# Substitutions in a minibinder against an AcrR family regulator

The target was an AcrR family transcriptional regulator from Leucobacter aridicollis, possibly a single domain of that protein. The site was a mostly helical surface of nonpolar and small residues, bordered by charged side chains. The binder was a 77-residue helical miniprotein.

Target sequence: MIIAGTIEFGLHGYAGAQTSAIAVRAGVSQPNVYANFASKRELFLACIGELPLVVEELAPGGQLEEQHALLLFQAVAAVREPALSPELGELLRELRSSLGAARFSDALSGAAAILLR

Starting binder: SESAEEEIRSAVEAAARDPDGAERAFAEFILRFRGALSRSEFVSVMDRFFDELLELEDSFSDDDFDDFDDFDDFDDQ

Here is the predicted structure of the unmutated complex.
């Protein structure tokens, strides 16, 4: 269900993603999603929280894959949401530090290009 | 440069006023700068954009961060 959330939040953003769609993509019931995550907020933060592990496994200089770049973009776009403060900002600072400025910028511009097609 | 700083602040303020529109606003802003700047300049602009977006509560802000309330900013300097 983290993989399903990553895809749905990356495509639709925090506000646009629906936990019912995440449940369908994961092949589980919506009550099952809520048994593991108390809210859409908790699920979103959990998906973002996996990105540091993804970055740690990249080859030196390696780029994020599309689904993760999209999720990172949507996290940046949602960082001003009060319900996600301050946890989201803290996660994003960690990600910029671990990716470095160049890869962080590459991921955001790649995601922007996908979302505006 | 200073015009890039003004555009960054404008984009951040627009996103704060319309969080639902932030995705499109950020995507358009990012691609415009990517198309107009060298890669190193683009990376620098994006780094400053991210700092401004997070409202740096950072350790060193000599003049002008008396306090940028939630929706303003920056002038002070």
């Amino acid at each position: 269900m983290i993989i399903a959330g990553t895809i749905e939040f990356g495509l639709h953003g925090y506000a646009g993603a629906q936990t019912s769609a995440i449940a369908v993509r994961a092949g589980v019931s919506q009550p099952n999603v809520y048994a593991n995550f108390a809210s859409k907020r908790e699920l979103f933060l959990a998906c973002i929280g996996e990105l540091p592990l993804v970055v740690e496994e990249l080859a030196p200089g390696g780029q994020l894959e599309e689904q993760h770049a999209l999720l990172l973009f949507q996290a940046v776009a949602a960082v001003r949401e009060p319900a996600l403060s301050p946890e989201l900002g803290e996660l994003l600072r960690e990600l910029r530090s671990s990716l470095g400025a160049a890869r962080f910028s590459d991921a955001l511009s790649g995601a922007a290009a996908i979302l505006l097609r | 440069s200073e015009s890039a700083e003004e555009e960054i602040r404008s984009a951040v303020e627009a996103a704060a006023r319309d969080p639902d529109g932030a995705e499109r606003a950020f995507a358009e802003f990012i691609l415009r700068f990517r198309g107009a700047l060298s890669r190193s300049e683009f990376v620098s602009v994006m780094d400053r954009f991210f700092d401004e977006l997070l409202e740096l509560e950072d350790s060193f802000s000599d003049d002008d961060f008396d306090d940028f309330d939630d929706f303003d900013d920056f002038d002070d300097q």

All structures and outcomes described here were computed, and no affinity was measured. Each mutant was made from the working design, the best up to that point, and compared with it. Substitutions always refer to the binder.

## The end of helix 3 and the flank of helix 2

The first mutant combined L53V and L54W in helix 3. Leu53 had rested against target Val76, Val79 and Arg80, and Leu54 against Val79 and Arg93. The predicted affinity was much lower. Val53 only grazed target Val79, while Trp54 lay against Gly89, Leu92 and Arg93. Poorer coverage of the target's valines may have been responsible, although neither substitution was tested alone.

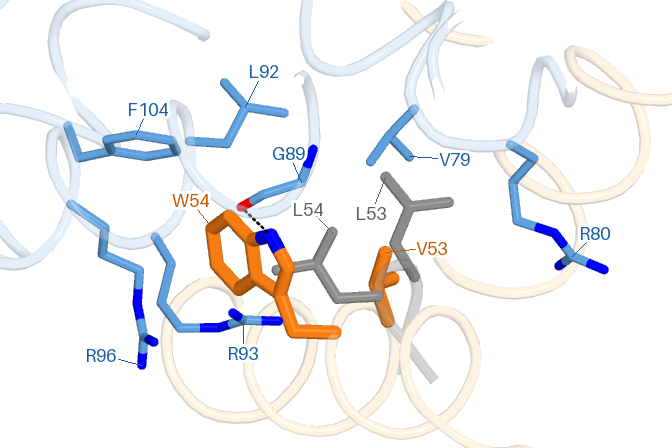
L53V and L54W near target Val79, Arg80, Leu92 and Arg93, with old side chains gray, new ones orange and target residues blue. These views use one predicted model apiece and draw its polar contacts as dashes; the description keeps to bonds found in a majority of the models.

E28K and F71L changed a helix 2 glutamate that brushed target Leu116 and a tail phenylalanine with no lasting contact. This mutant looked like neither a better nor a worse binder in the predictions and was set aside. Lys28 leaned on target Leu116 and Leu71 stayed free, suggesting that both positions were peripheral.

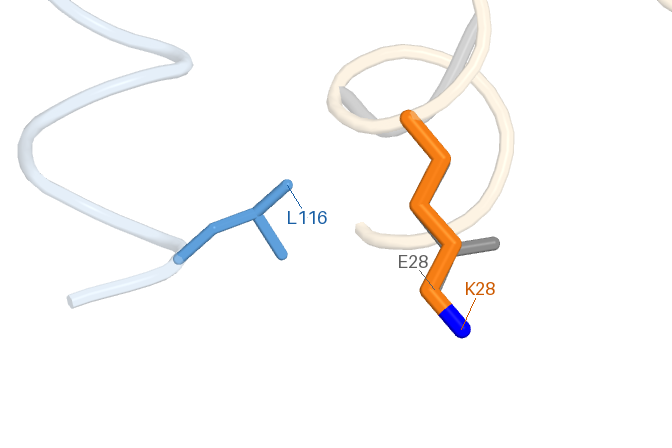
E28K beside target Leu116.

E23Q and L31A both lay in helix 2. Glu23 had touched target Phe73, Gln74 and Leu115, hydrogen bonding to Gln74, and Leu31 had covered Ala112, Ala113 and Leu116. The pair was predicted to be neutral for binding and was not kept. Gln23 preserved the hydrogen bond, but Ala31 hardly reached the target, so the leucine's contacts appeared dispensable.

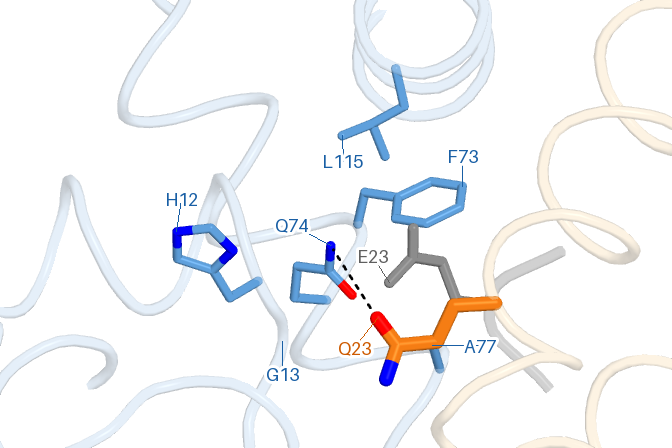
E23Q near target Phe73, Gln74 and Leu115.

## The aromatic residues of helix 3

F42R and F50L replaced two phenylalanines. Phe42 had lain over target Ser105 and Ser109, and Phe50 among Leu92, Arg93, Arg96 and Phe104. There was reason to expect weaker binding from this mutant. Arg42 only skimmed target Ser105, and Leu50 retained just Arg96 and Phe104. The loss of either ring's broad nonpolar face could have accounted for the decline.

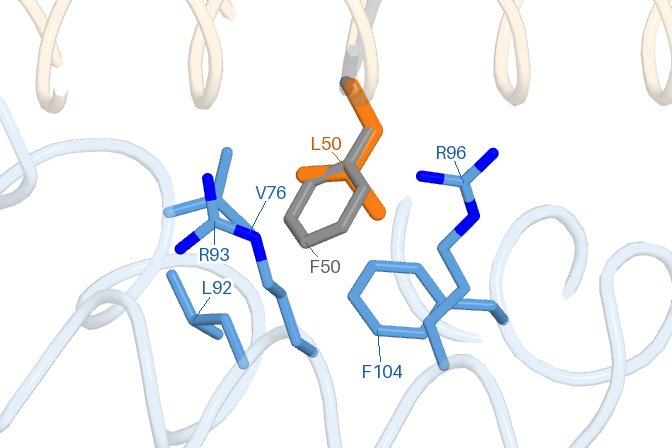
F50L among target Leu92, Arg93, Arg96 and Phe104.

F50Y added a hydroxyl to the ring beside target Leu92 and Phe104, while L53Q replaced the leucine on Val76, Val79 and Arg80. Carrying both, the binder was predicted to attach far less firmly. Tyr50 lost target Leu92 and Arg93, and Gln53 exchanged its nonpolar contacts for a hydrogen bond to Arg80. Polar groups probably suited this hydrophobic patch poorly, though their separate effects were unresolved.

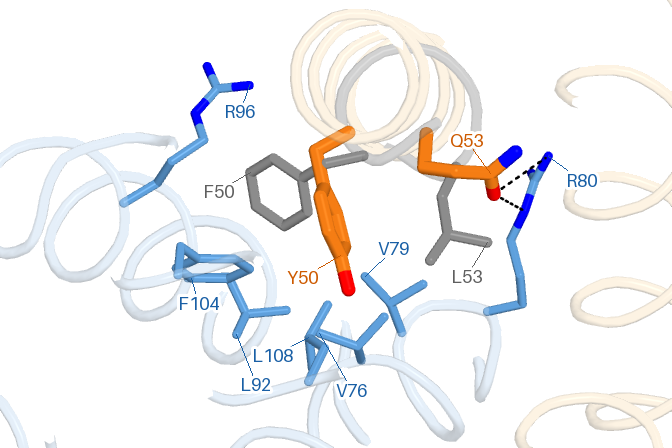
F50Y and L53Q near target Val76, Val79, Arg80, Leu92 and Phe104.

## The acidic tail and the face of helix 2

D70S removed a charge from a tail position that had no persistent target contact. Grafting it onto the working design left the predicted grip unchanged, and it was dropped. Ser70 also stayed clear of the target, which probably explained the lack of effect.

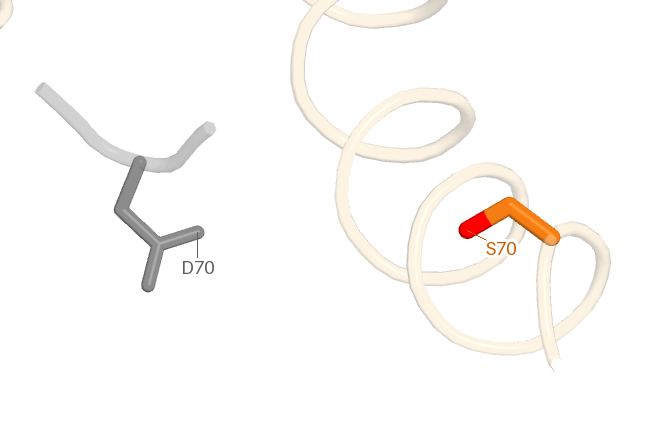
D70S, with the old binder superimposed on the new pose and no target residue close enough to draw.

L31F enlarged the side chain covering target Ala112, Ala113 and Leu116. The computed affinity was about the same, and the leucine was retained. Phe31 touched target Ala113 and Leu116 but no longer Ala112. Together with the earlier alanine, this suggested a position tolerant of very different sizes.

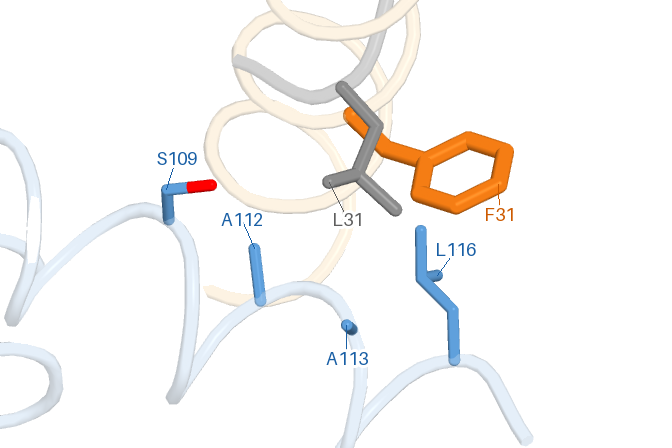
L31F beside target Ala112, Ala113 and Leu116.

E23Q, at the hydrogen bond to target Gln74, was next paired with I30A. Ile30 had reached target Phe73, Leu108, Ser109 and Ala112. This mutant looked like a worse binder than the working design in the predictions. Gln23 touched target Gln74 without the hydrogen bond, and Ala30 only grazed Ser109 and Ala112. Because E23Q had been tolerated in another pairing, lost nonpolar bulk at position 30 was the likelier cause.

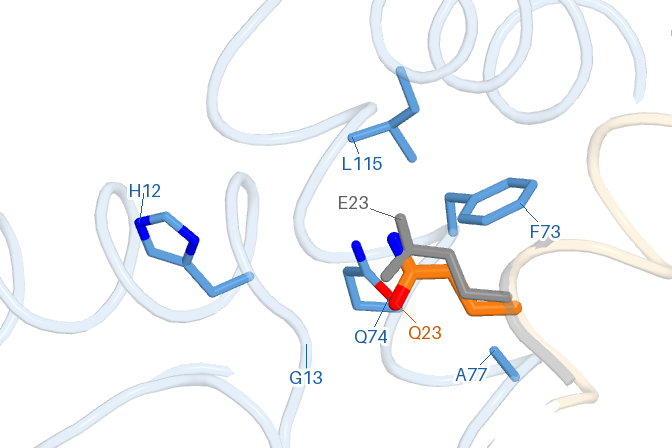
E23Q near target Phe73, Gln74 and Leu115.

## The start of helix 3, and helix 1

F42I alone replaced the ring lying over target Ser105 and Ser109. It was predicted to be unfavorable for binding. Ile42 made only marginal contact with either serine, although binder Val43 gained contact with target Ser105. Hydrophobicity alone thus seemed insufficient, and these small residues probably needed the reach and flat face of phenylalanine.

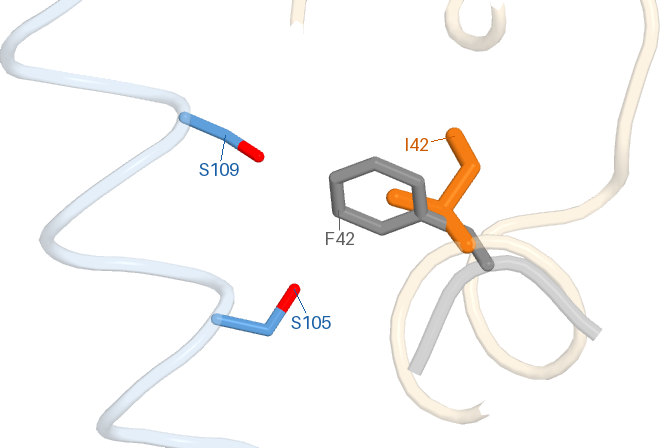
F42I opposite target Ser105 and Ser109.

A15V was combined with R39H. Ala15, in helix 1, had no stable target contact, whereas Arg39, in helix 3, formed a salt bridge with target Asp106. There was reason to expect much stronger binding, and this mutant became the working design. Val15 reached target Ala77, and His39 hydrogen bonded to Asp106. Binder Ala16 also met target Arg80, and binder Arg24 met Leu116. The larger nonpolar side chain may have drawn helix 1 into the interface, but its contribution could not be separated from that of the histidine.

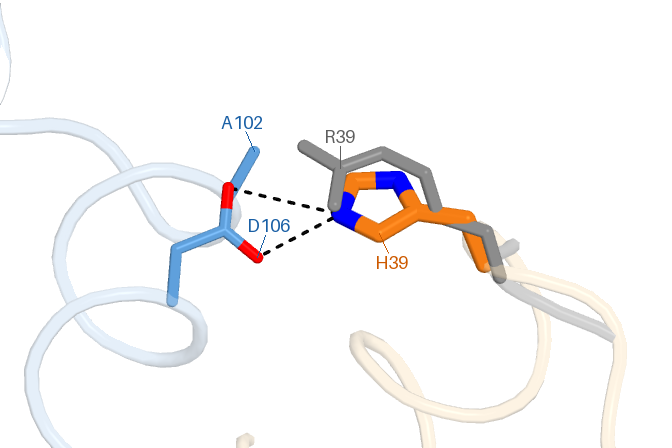
R39H near target Ala102 and Asp106.

## Helices 2 and 3 opposite target Leu116, Val76 and Phe73

E28Y replaced a glutamate that now rested on target Leu116. Carrying it, the binder was expected to attach about as firmly, so it was not adopted. Tyr28 scarcely met the leucine, consistent with an edge position that offered a ring little to cover.

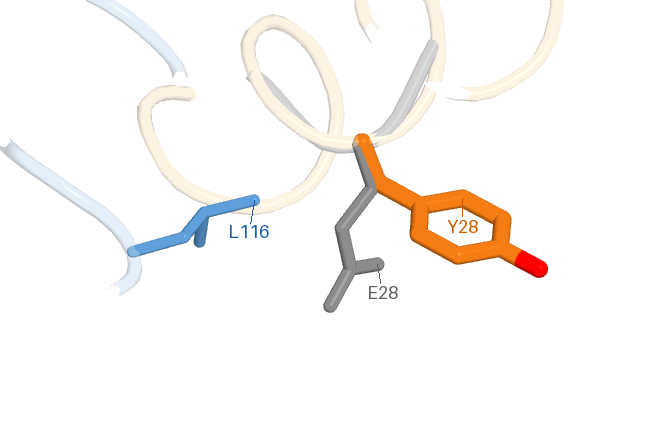
E28Y beside target Leu116.

F26L changed the helix 2 residue seated against target Phe73, Val76 and Ala77. Grafting it onto the working design improved the predicted grip, and it was carried forward with A15V and R39H. Leu26 kept the same partners. Binder Ala22 gained target Ala77 and binder Arg34 hydrogen bonded to Ser109, while binder Arg24 and Glu28 left Leu116. The smaller side chain may have let helix 2 settle more snugly.

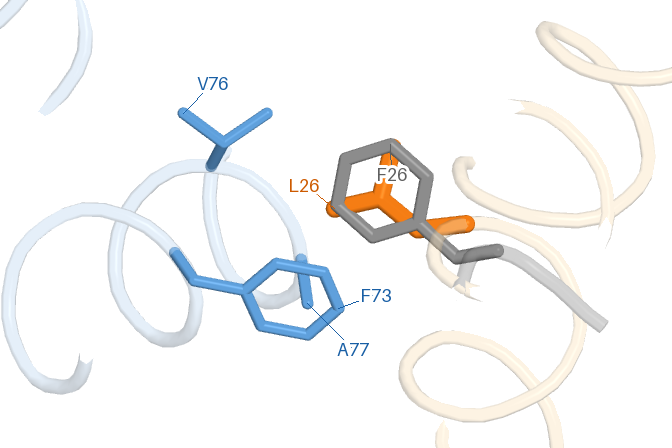
F26L against target Phe73, Val76 and Ala77.

F42W enlarged the ring over target Ser105 and Ser109, and F49K replaced a helix 3 phenylalanine that only brushed Val76. The predicted affinity was much lower. The complex could not be modelled reliably, so no contacts were available to explain the result. Tryptophan might have been too bulky, or lysine might have disturbed the binder's own fold.

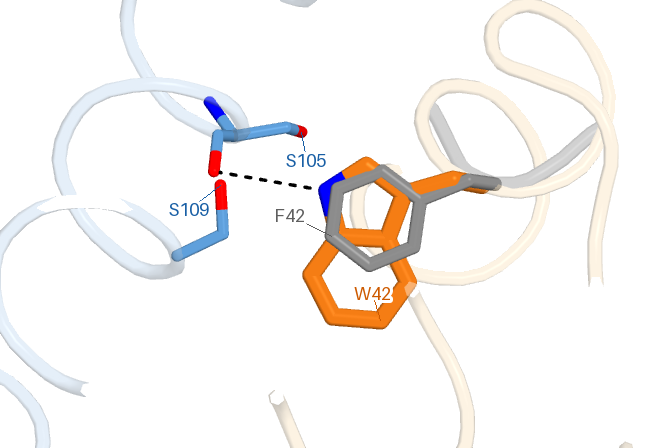
F42W near target Ser105 and Ser109.

E23A removed the side chain that hydrogen bonded to target Gln74 and touched Phe73 and Leu115. In the predictions this mutant looked no better or worse than the working design, which was retained. Ala23 only skimmed target Phe73, Gln74 and Ala77, implying that the hydrogen bond contributed little.

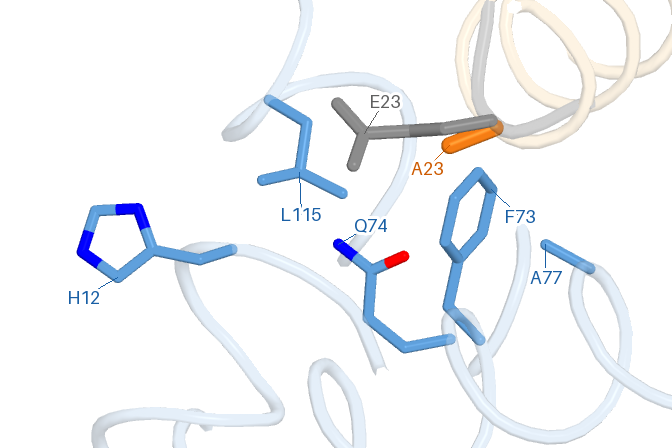
E23A near target Phe73, Gln74, Ala77 and Leu115.

## The ends of helices 2 and 3

I30V shortened the residue touching target Phe73, Leu108, Ser109 and Ala112, and L31A trimmed its neighbor over Ala112, Ala113 and Leu116. The pair was computed to be neutral for binding and was not kept. Val30 still rested on target Ser109 and Ala112, while Ala31 only grazed Leu116. Valine apparently preserved enough of the branched nonpolar surface that alanine had lacked at position 30.

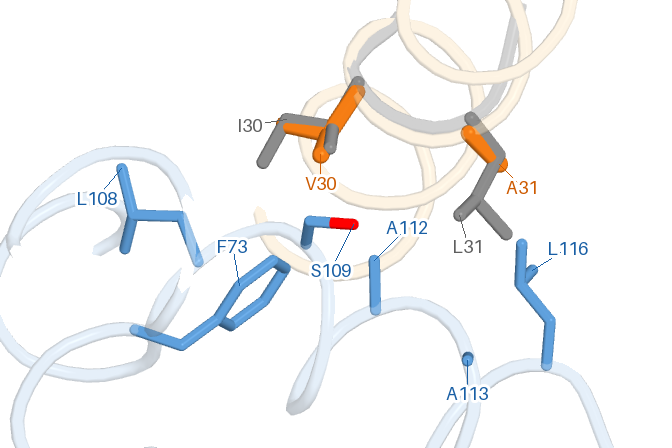
I30V and L31A near target Phe73, Ser109, Ala112 and Leu116.

L31Q made the residue over target Ala112, Ala113 and Leu116 polar, and E55D shortened a glutamate that now formed a salt bridge with target Arg93. Binding was expected to be neither stronger nor weaker, and the working design stood. Gln31 kept the leucine's partners and added a hydrogen bond to the backbone of target Ser109, while Asp55 kept the salt bridge. These largely conserved contacts probably explained the tolerance.

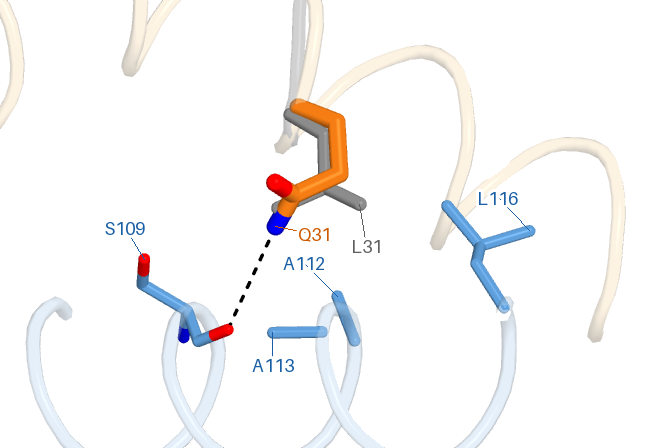
L31Q near target Ser109, Ala112, Ala113 and Leu116.

E57P changed a loop residue just beyond helix 3 that lightly touched target Arg80. Carrying it, the binder was predicted to attach with similar firmness, and it was not adopted. Pro57 remained marginal, and a new backbone hydrogen bond between binder Leu53 and target Arg80 brought no evident benefit.

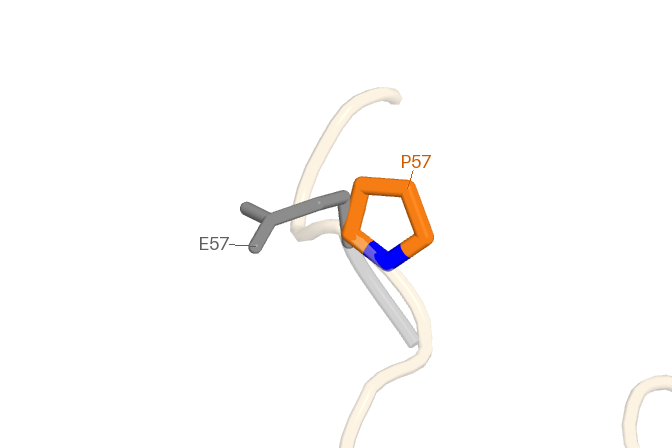
E57P, with no target residue close enough to draw.

## What the target wants from a binder

The best design overall carried A15V, F26L and R39H. It was predicted to bind much more strongly than the starting binder, and its interface was modelled with confidence.

Final binder: SESAEEEIRSAVEAVARDPDGAERALAEFILRFRGALSHSEFVSVMDRFFDELLELEDSFSDDDFDDFDDFDDFDDQ

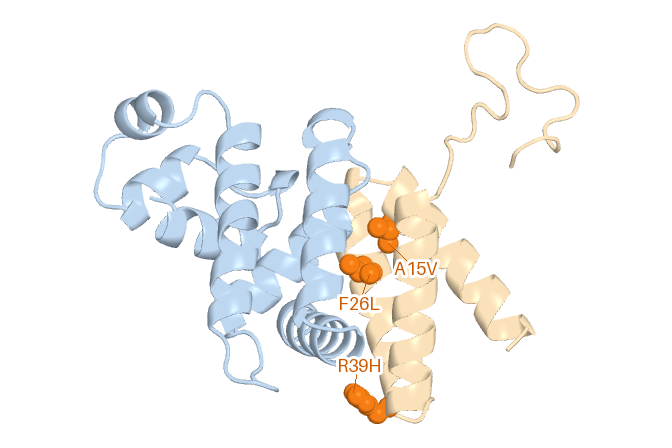
The whole final complex, with the target pale blue, the binder pale orange and side chains that differ from the start as orange spheres.

The predictions favored well-fitted nonpolar side chains along helices 2 and 3. Leucine was preferred to phenylalanine at binder position 26, against target Phe73, Val76 and Ala77. Position 30 appeared to need isoleucine or valine, and phenylalanine fared best at position 42, over target Ser105 and Ser109. Binder Phe50, Leu53 and Leu54 were best left covering the patch around target Val79, Leu92 and Phe104, although they were only changed in pairs.

Valine at position 15, facing target Ala77, and histidine at 39, facing Asp106, were favored as a combination. Binder Asp47 and Asp51 formed salt bridges with target Arg96, but their importance was untested. Positions 23, 28, 31, 55, 57, 70 and 71 tolerated the changes tried, with no predicted gain.

The predictions argued against replacing Phe42, cutting position 30 down to alanine, making positions 50 and 53 more polar together, or pairing a smaller residue at 53 with a bulky one at 54.